# Mutating a minibinder against a Bacteroidales protein

A tyrosine sits on a helix of the target, with an aspartate beside it, aliphatic side chains on the neighboring turns and an acidic stretch of chain nearby. The target is a predicted metal-binding, possibly nucleic acid-binding protein from Bacteroidales, or perhaps one domain of it, and the binder is a helical protein of 93 residues. Every structure and binding outcome here is a model's prediction, and none comes from an experiment.

Target sequence: MNCKIGIRGLSNGEHPFHFKVDGSFFEAYESDTVSDAELDINVLITKEPGRMSLDLGITGDVTVKCDRCLADLKIPVDIQVPFSVMFSSYAEDAEEGVSDEVILLDGSSSEIDLGQIIYDYVNLSLPIKKVHPDGECDPEMMEKLKDILK

Starting binder: GPLDEYLTPEERREYERLLREAERGDREAARRFAQLRRRAMRRGGPRARRLGAYYERRVRALLEEVEDPEEFARRFRDVDDQFLQHFRQLRRQ

Computed backbone of the complex, before any changes:
Amino acid sequence: MNCKIGIRGLSNGEHPFHFKVDGSFFEAYESDTVSDAELDINVLITKEPGRMSLDLGITGDVTVKCDRCLADLKIPVDIQVPFSVMFSSYAEDAEEGVSDEVILLDGSSSEIDLGQIIYDYVNLSLPIKKVHPDGECDPEMMEKLKDILK
Amino acid sequence: GPLDEYLTPEERREYERLLREAERGDREAARRFAQLRRRAMRRGGPRARRLGAYYERRVRALLEEVEDPEEFARRFRDVDDQFLQHFRQLRRQ
Repeated sequence: MNCKIGIRGLSNGEHPFHFKVDGSFFEAYESDTVSDAELDINVLITKEPGRMSLDLGITGDVTVKCDRCLADLKIPVDIQVPFSVMFSSYAEDAEEGVSDEVILLDGSSSEIDLGQIIYDYVNLSLPIKKVHPDGECDPEMMEKLKDILK
Repeated sequence: GPLDEYLTPEERREYERLLREAERGDREAARRFAQLRRRAMRRGGPRARRLGAYYERRVRALLEEVEDPEEFARRFRDVDDQFLQHFRQLRRQ
């Protein structure tokens, strides 16, 4: 799964990128929480004199296990994260006085790798308790759990 | 506290004060708390840095959405509890 975006030679202005992320991405990251996914990744890189920003959008759904019935549960994902892209040799200096999260690159970088960023933000966006809405749990699984808990 | 390894003694005192004030609905304290926490977490590496930035954004969004101090206090405490849960997961790795 390749979540790298080429940035060499970008003109000033807006540059959109789009790609898809599925369950194989989370499998490669050895996720113990997300078993499948259908995610659209939309990236807008805006380049201006002396400034570069990246707006990341992650939309779609992921599949996890319901904490109540243990059957599959699709959780919608809608994440919008702005980044400042900076070319610096000093990571500590890059984030001083900046409200957006910083993607730090060295001056020779020709691409931005969003893989870890996407993985981390999807995980952070999931609710702590992951359950179907009331009455929507799998009735067969609920029946099996009642039998086990006897 | 849970972030003691990332905080100097002076920062720890300020962290605790700002948290108490934010939990009572003080919006400026919440803003400063989230910024202090984010700054401290930059010392913990890339994943800790991301966690700090994510929750600073969550607090900033809450400040824009909620003006009532009692509602802000309730929602801020919920957001802080979520942070602590994710932070505990980060430390297990």

Each variant is made from the incumbent, the best design so far, and is compared with it. Mutations are always in the binder.

## R to Q at position 50

R50, on binder helix 3, forms salt bridges with target E101 and D120 and lies against I117, D120 and Y121. What happens with glutamine there?

Prediction: The variant scores far below the incumbent, and the model cannot place it reliably. Glutamine is shorter and uncharged, so it probably cannot link the two carboxylates.

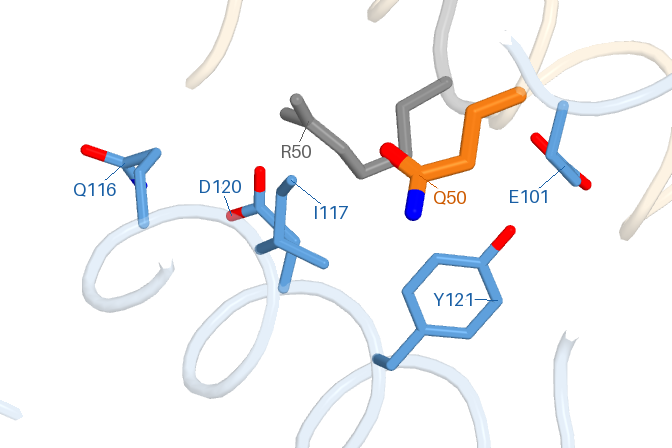
R to Q at position 50, with the old side chain gray, the new one orange and target E101, Q116, I117, D120 and Y121 blue. Here and below, any dashes link polar atoms that lie close in one sampled model; the text follows the consensus of the predictions, so the two can differ.

## R to L at position 50 and R to H at position 57

Both helix 3 arginines pair with target E101 and touch Y121. R50 also pairs with target D120, while R57 hydrogen-bonds to the tyrosine. How do leucine and histidine fare?

Prediction: The pair is computed to be very unfavorable, with no trustworthy binding mode. Removing two positive charges from an acidic site is the likely cause, though their shares cannot be separated.

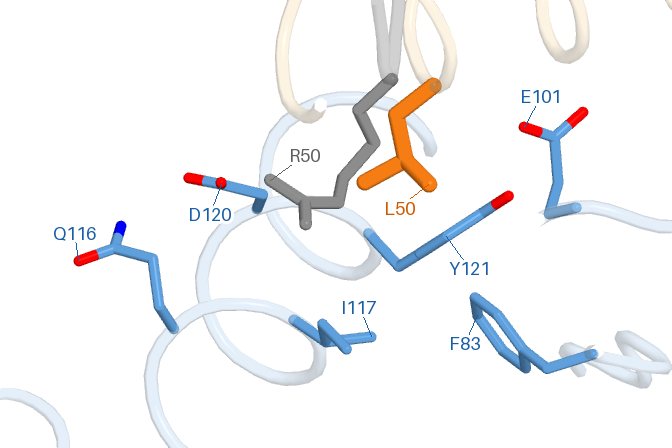
R to L at position 50, with target F83, E101, Q116, I117, D120 and Y121.

## R to P at position 38 and R to K at position 42

On binder helix 2, R38 hydrogen-bonds to the backbone of target S99 and D100, and R42 forms a salt bridge with target E95. What do proline and lysine do here?

Prediction: The variant is less likely to bind, by the model. P38 makes no lasting contact, and K42 only grazes target E95. Binder R57 lets go of target Y121, and binder R50 shifts its packing from target D120 to E101. Proline cannot donate the lost hydrogen bonds and may distort the helix, but the lysine could also contribute.

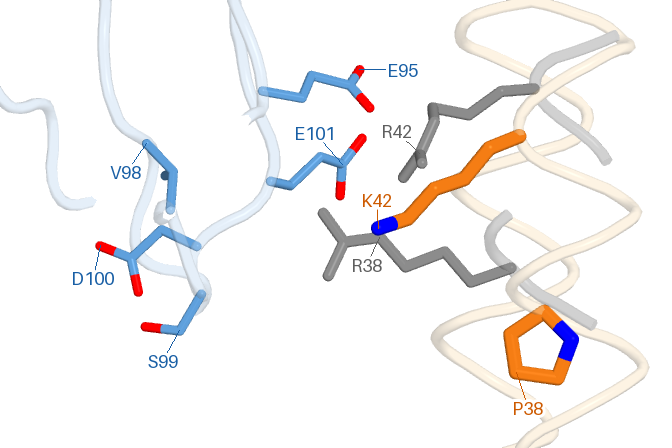
R to P at position 38 and R to K at position 42, with target E95 and V98 through E101.

## R to F at position 57

Binder R57 pairs with target E101, and both rests on and hydrogen-bonds to target Y121. How does an aromatic ring compare?

Prediction: The mutation is predicted to be harmful. F57 finds no consistent partner, which suggests that this position needs reach and a polar tip.

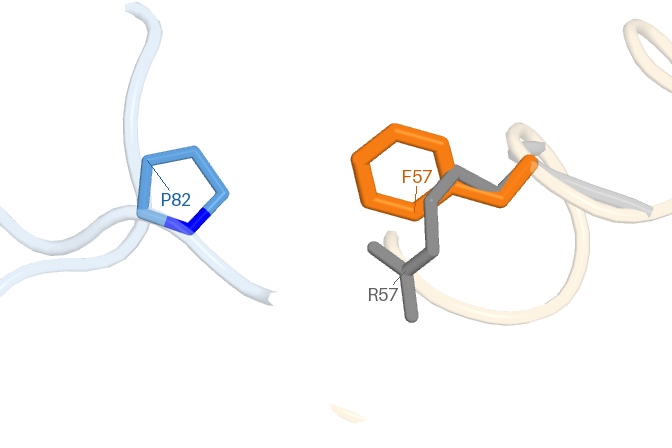
R to F at position 57, with target P82 and the old binder laid onto the new pose.

## R to L at position 47 and R to Q at position 49

On binder helix 3, R47 just brushes target D120, and R49 forms a salt bridge with target E95. What follows when both become neutral?

Prediction: The variant scores below the incumbent. L47 settles against target D120, while Q49 loses hold of the target. A nonpolar contact with a carboxylate is plausibly poor compensation for two charges, although neither mutation is tested alone.

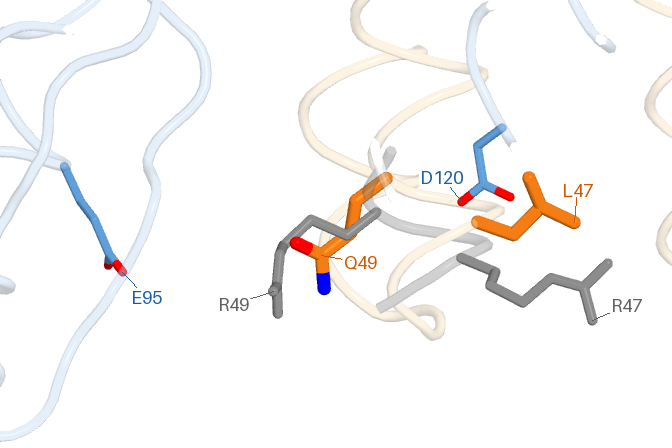
R to L at position 47 and R to Q at position 49, with target E95 and D120.

## R to K at position 42

Binder R42 makes an ion pair with target E95. What is the effect of lysine by itself?

Prediction: The swap is computed to be unfavorable. K42 still lies against target E95, but the salt bridge is gone. Charge alone seems insufficient, perhaps because arginine reaches farther and offers more hydrogen-bond donors.

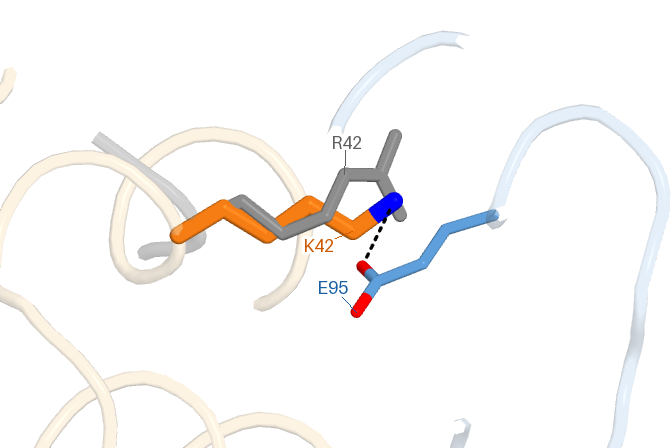
R to K at position 42, with target E95.

## R to K at position 50 and Q to H at position 82

Binder R50 links target E101 and D120, while Q82, on binder helix 4, skims target I128. How does the model judge lysine and histidine?

Prediction: This variant is much less likely to bind, by the model, and its placement is uncertain. The earlier variants at position 50 cast suspicion on the loss of arginine's broad guanidinium group, but the histidine may share the blame.

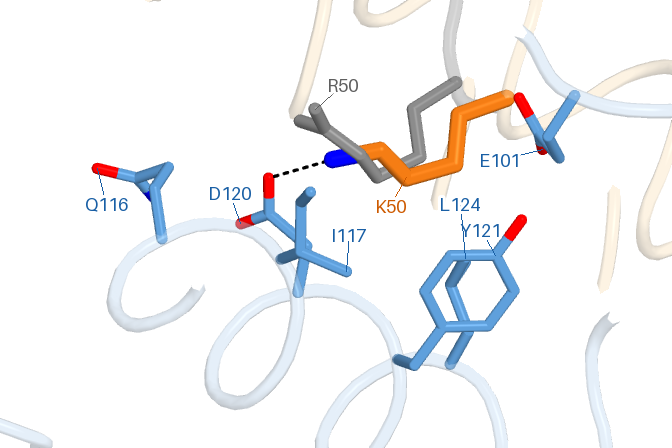
R to K at position 50, with target E101, Q116, I117, D120, Y121 and L124.

## Q to L at position 85

Q85, on binder helix 4, rests against I128 in a target loop. What does leucine change?

Prediction: The mutation is predicted to be helpful, and this variant replaces the starting design as the incumbent. L85 keeps the contact with target I128, binder Q82 joins it there, and binder R50 adds packing against target E101. Leucine probably offers the isoleucine a more suitable surface than an amide does.

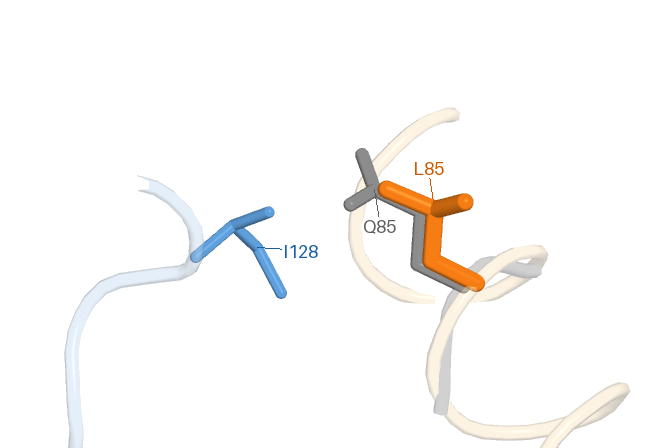
Q to L at position 85, with target I128.

## R to Q at position 49 and L to R at position 85

In this incumbent, R49 makes only glancing contact with target A91 and E95, and L85 leans on target I128. Where do glutamine and arginine leave the design?

Prediction: The pair is predicted to be harmless but brings no gain, so it is not kept. Q49 lightly touches target E101 and V102, R85 lies on target I128, and binder R42 parts from target E95. Arginine's hydrocarbon stem may stand in for leucine, or the two mutations may offset each other.

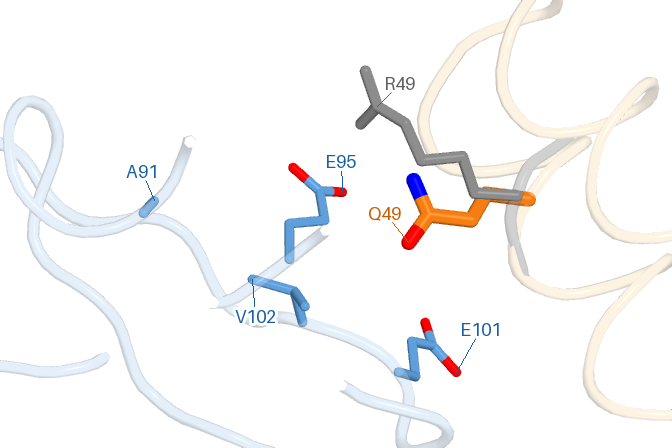
R to Q at position 49, with target A91, E95, E101 and V102.

## Q to L at position 35 and Y to F at position 54

Q35, on binder helix 2, has no regular partner. Y54, on binder helix 3, sits against target Y121 and L124 and hydrogen-bonds to the L124 backbone. What comes of making both less polar?

Prediction: The variant scores below the incumbent. L35 also lacks a partner, and F54 keeps the ring contacts without the hydrogen bond. The missing hydroxyl is the likelier cause, though an effect of L35 is not excluded.

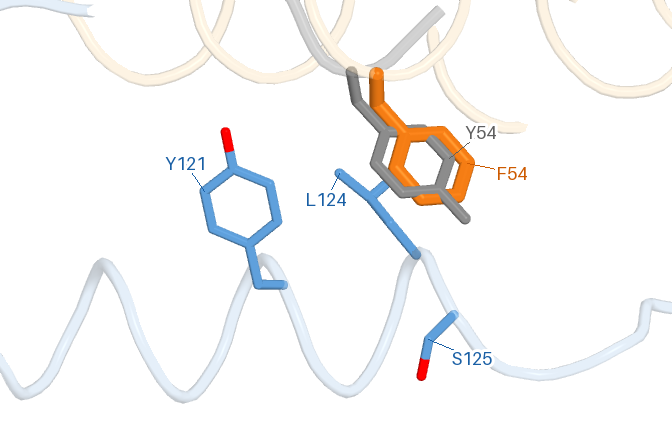
Y to F at position 54, with target Y121, L124 and S125.

## A to R at position 53

A53, on binder helix 3, scarcely reaches target E101. How does a long, positive side chain fare?

Prediction: The variant scores about level with the incumbent, and alanine stays. R53 forms a salt bridge with target E95, hydrogen-bonds to the backbone of V98, S99 and D100, and lies along D100 and E101. Binder R47 also meets target Q116. However, binder R42 trades target E95 for E96, and binder R38 loses its bond to target S99. The new arginine seems largely to take over partners that were already served.

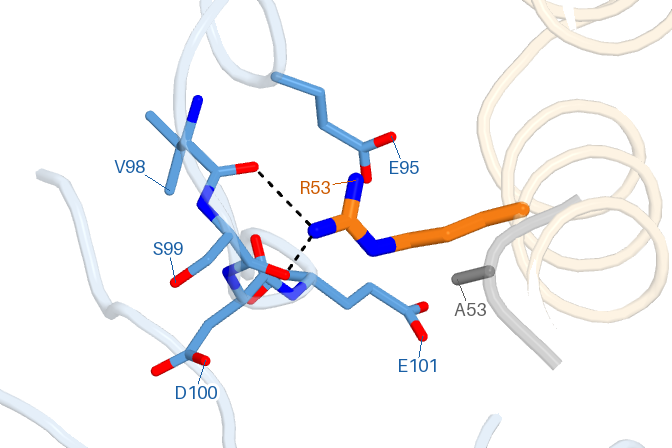
A to R at position 53, with target E95, V98, S99, D100 and E101.

## R to Q at position 50 and L to A at position 85

Binder R50 pairs with target E101 and D120 and touches I117 and Y121, while binder L85 contacts target I128. What happens when both are shortened?

Prediction: The combination is computed to be strongly unfavorable, and no dependable complex emerges. Glutamine at position 50 has that effect alone in the starting design, so little can be learned about the alanine.

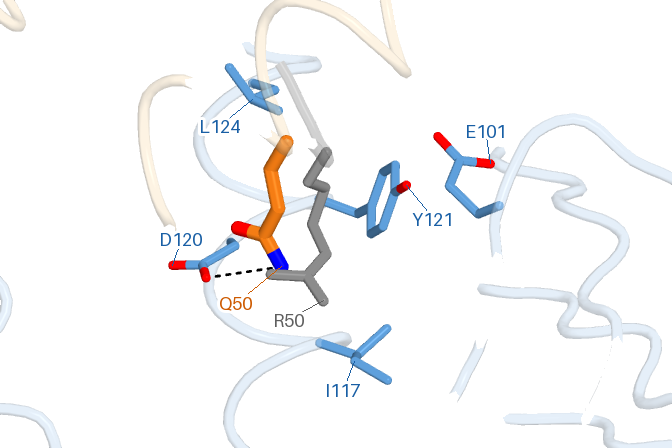
R to Q at position 50, with target E101, I117, D120, Y121 and L124.

## R to K at position 42 and Q to M at position 82

Binder R42 holds target E95 in a salt bridge, and binder Q82 rests on target I128. What do lysine and methionine bring?

Prediction: The variant falls far below the incumbent, with no convincing placement. Lysine is already unfavorable alone, and methionine may add to the cost, but there are no reliable contacts to explain the larger drop.

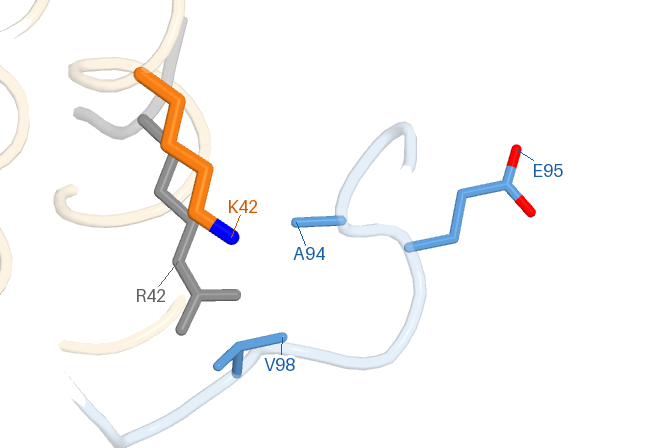
R to K at position 42, with target A94, E95 and V98.

## H to S at position 86

H86, on binder helix 4, lies against target L124. How does serine compare?

Prediction: The mutation is predicted to be very harmful, leaving the model unsure where the binder sits. Serine is probably too small to cover target L124 as the ring does. Even a residue with few contacts can matter greatly.

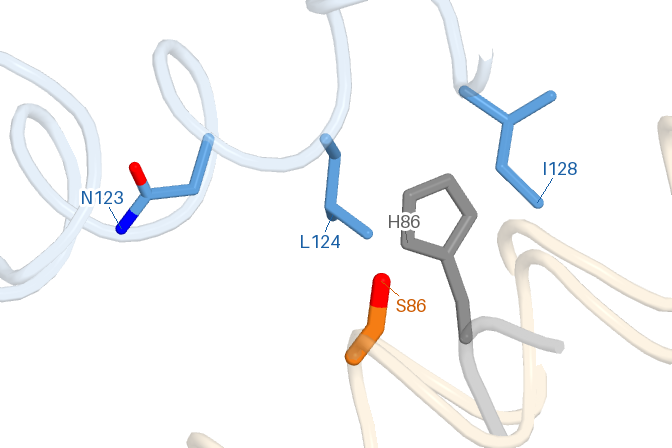
H to S at position 86, with target N123, L124 and I128.

## A to Y at position 53 and L to V at position 85

Binder A53 is at the edge of contact with target E101, and binder L85 sits on target I128. What results from enlarging one and trimming the other?

Prediction: The variant scores far above the incumbent and takes its place. Y53 fits against target V81, D100, E101 and Y121, while V85 stays on target I128. Binder R57 exchanges its hydrogen bond to target Y121 for one to the Q80 backbone, and binder R50 releases target E101. The tyrosine plausibly fills space that alanine leaves empty, but the gain belongs to the pair, since neither mutation is tested alone.

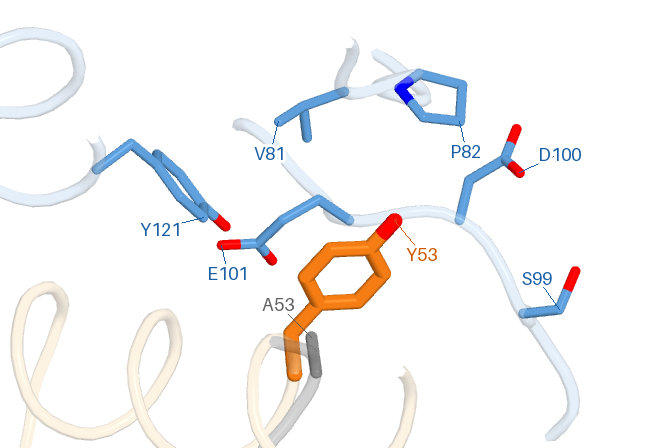
A to Y at position 53, with target V81, P82, S99, D100, E101 and Y121.

## The resulting design

The best design overall carries A to Y at position 53 and Q to V at position 85, the latter by way of leucine. By the model, it is far more likely to bind than the starting design, and its interface is predicted with confidence.

Final binder: GPLDEYLTPEERREYERLLREAERGDREAARRFAQLRRRAMRRGGPRARRLGYYYERRVRALLEEVEDPEEFARRFRDVDDQFLVHFRQLRRQ

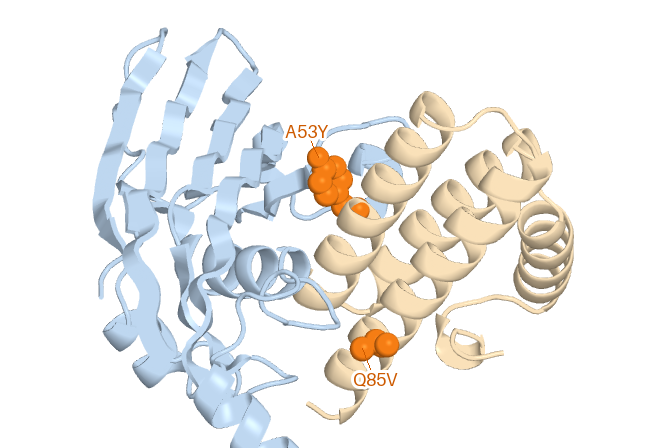
The whole final complex, with the target pale blue, the binder pale orange and the side chains that differ from the start as orange spheres.

## What does this target want from a binder?

At the center, the predictions favor arginine at binder position 50, paired with target D120 and lying on I117 and Y121. Every variant that replaces it, even with lysine, is computed to be far worse. Beside it they favor tyrosines around target Y121: one at position 54, whose hydroxyl appears useful, and one at position 53, tested only together with valine at 85.

Toward the target's acidic stretch, the predictions favor arginine at binder position 42, for target E95 and E96, and probably at 38, for the backbone of target S99 and D100. Arginine is also preferred to phenylalanine at 57. Binder R47 and R49 end up paired with target D120 and E95, though the evidence for each is weaker.

On helix 4, the model favors keeping histidine at 86 against target L124, with leucine or valine at 85 against target I128. Glutamine is the cautious choice at 82, where replacements appear only alongside other suspect mutations.

The predictions argue against treating lysine as equivalent to arginine, shrinking position 86 and, less certainly, putting proline in helix 2. They also show no benefit from an extra arginine at 53 that competes with its neighbors for partners.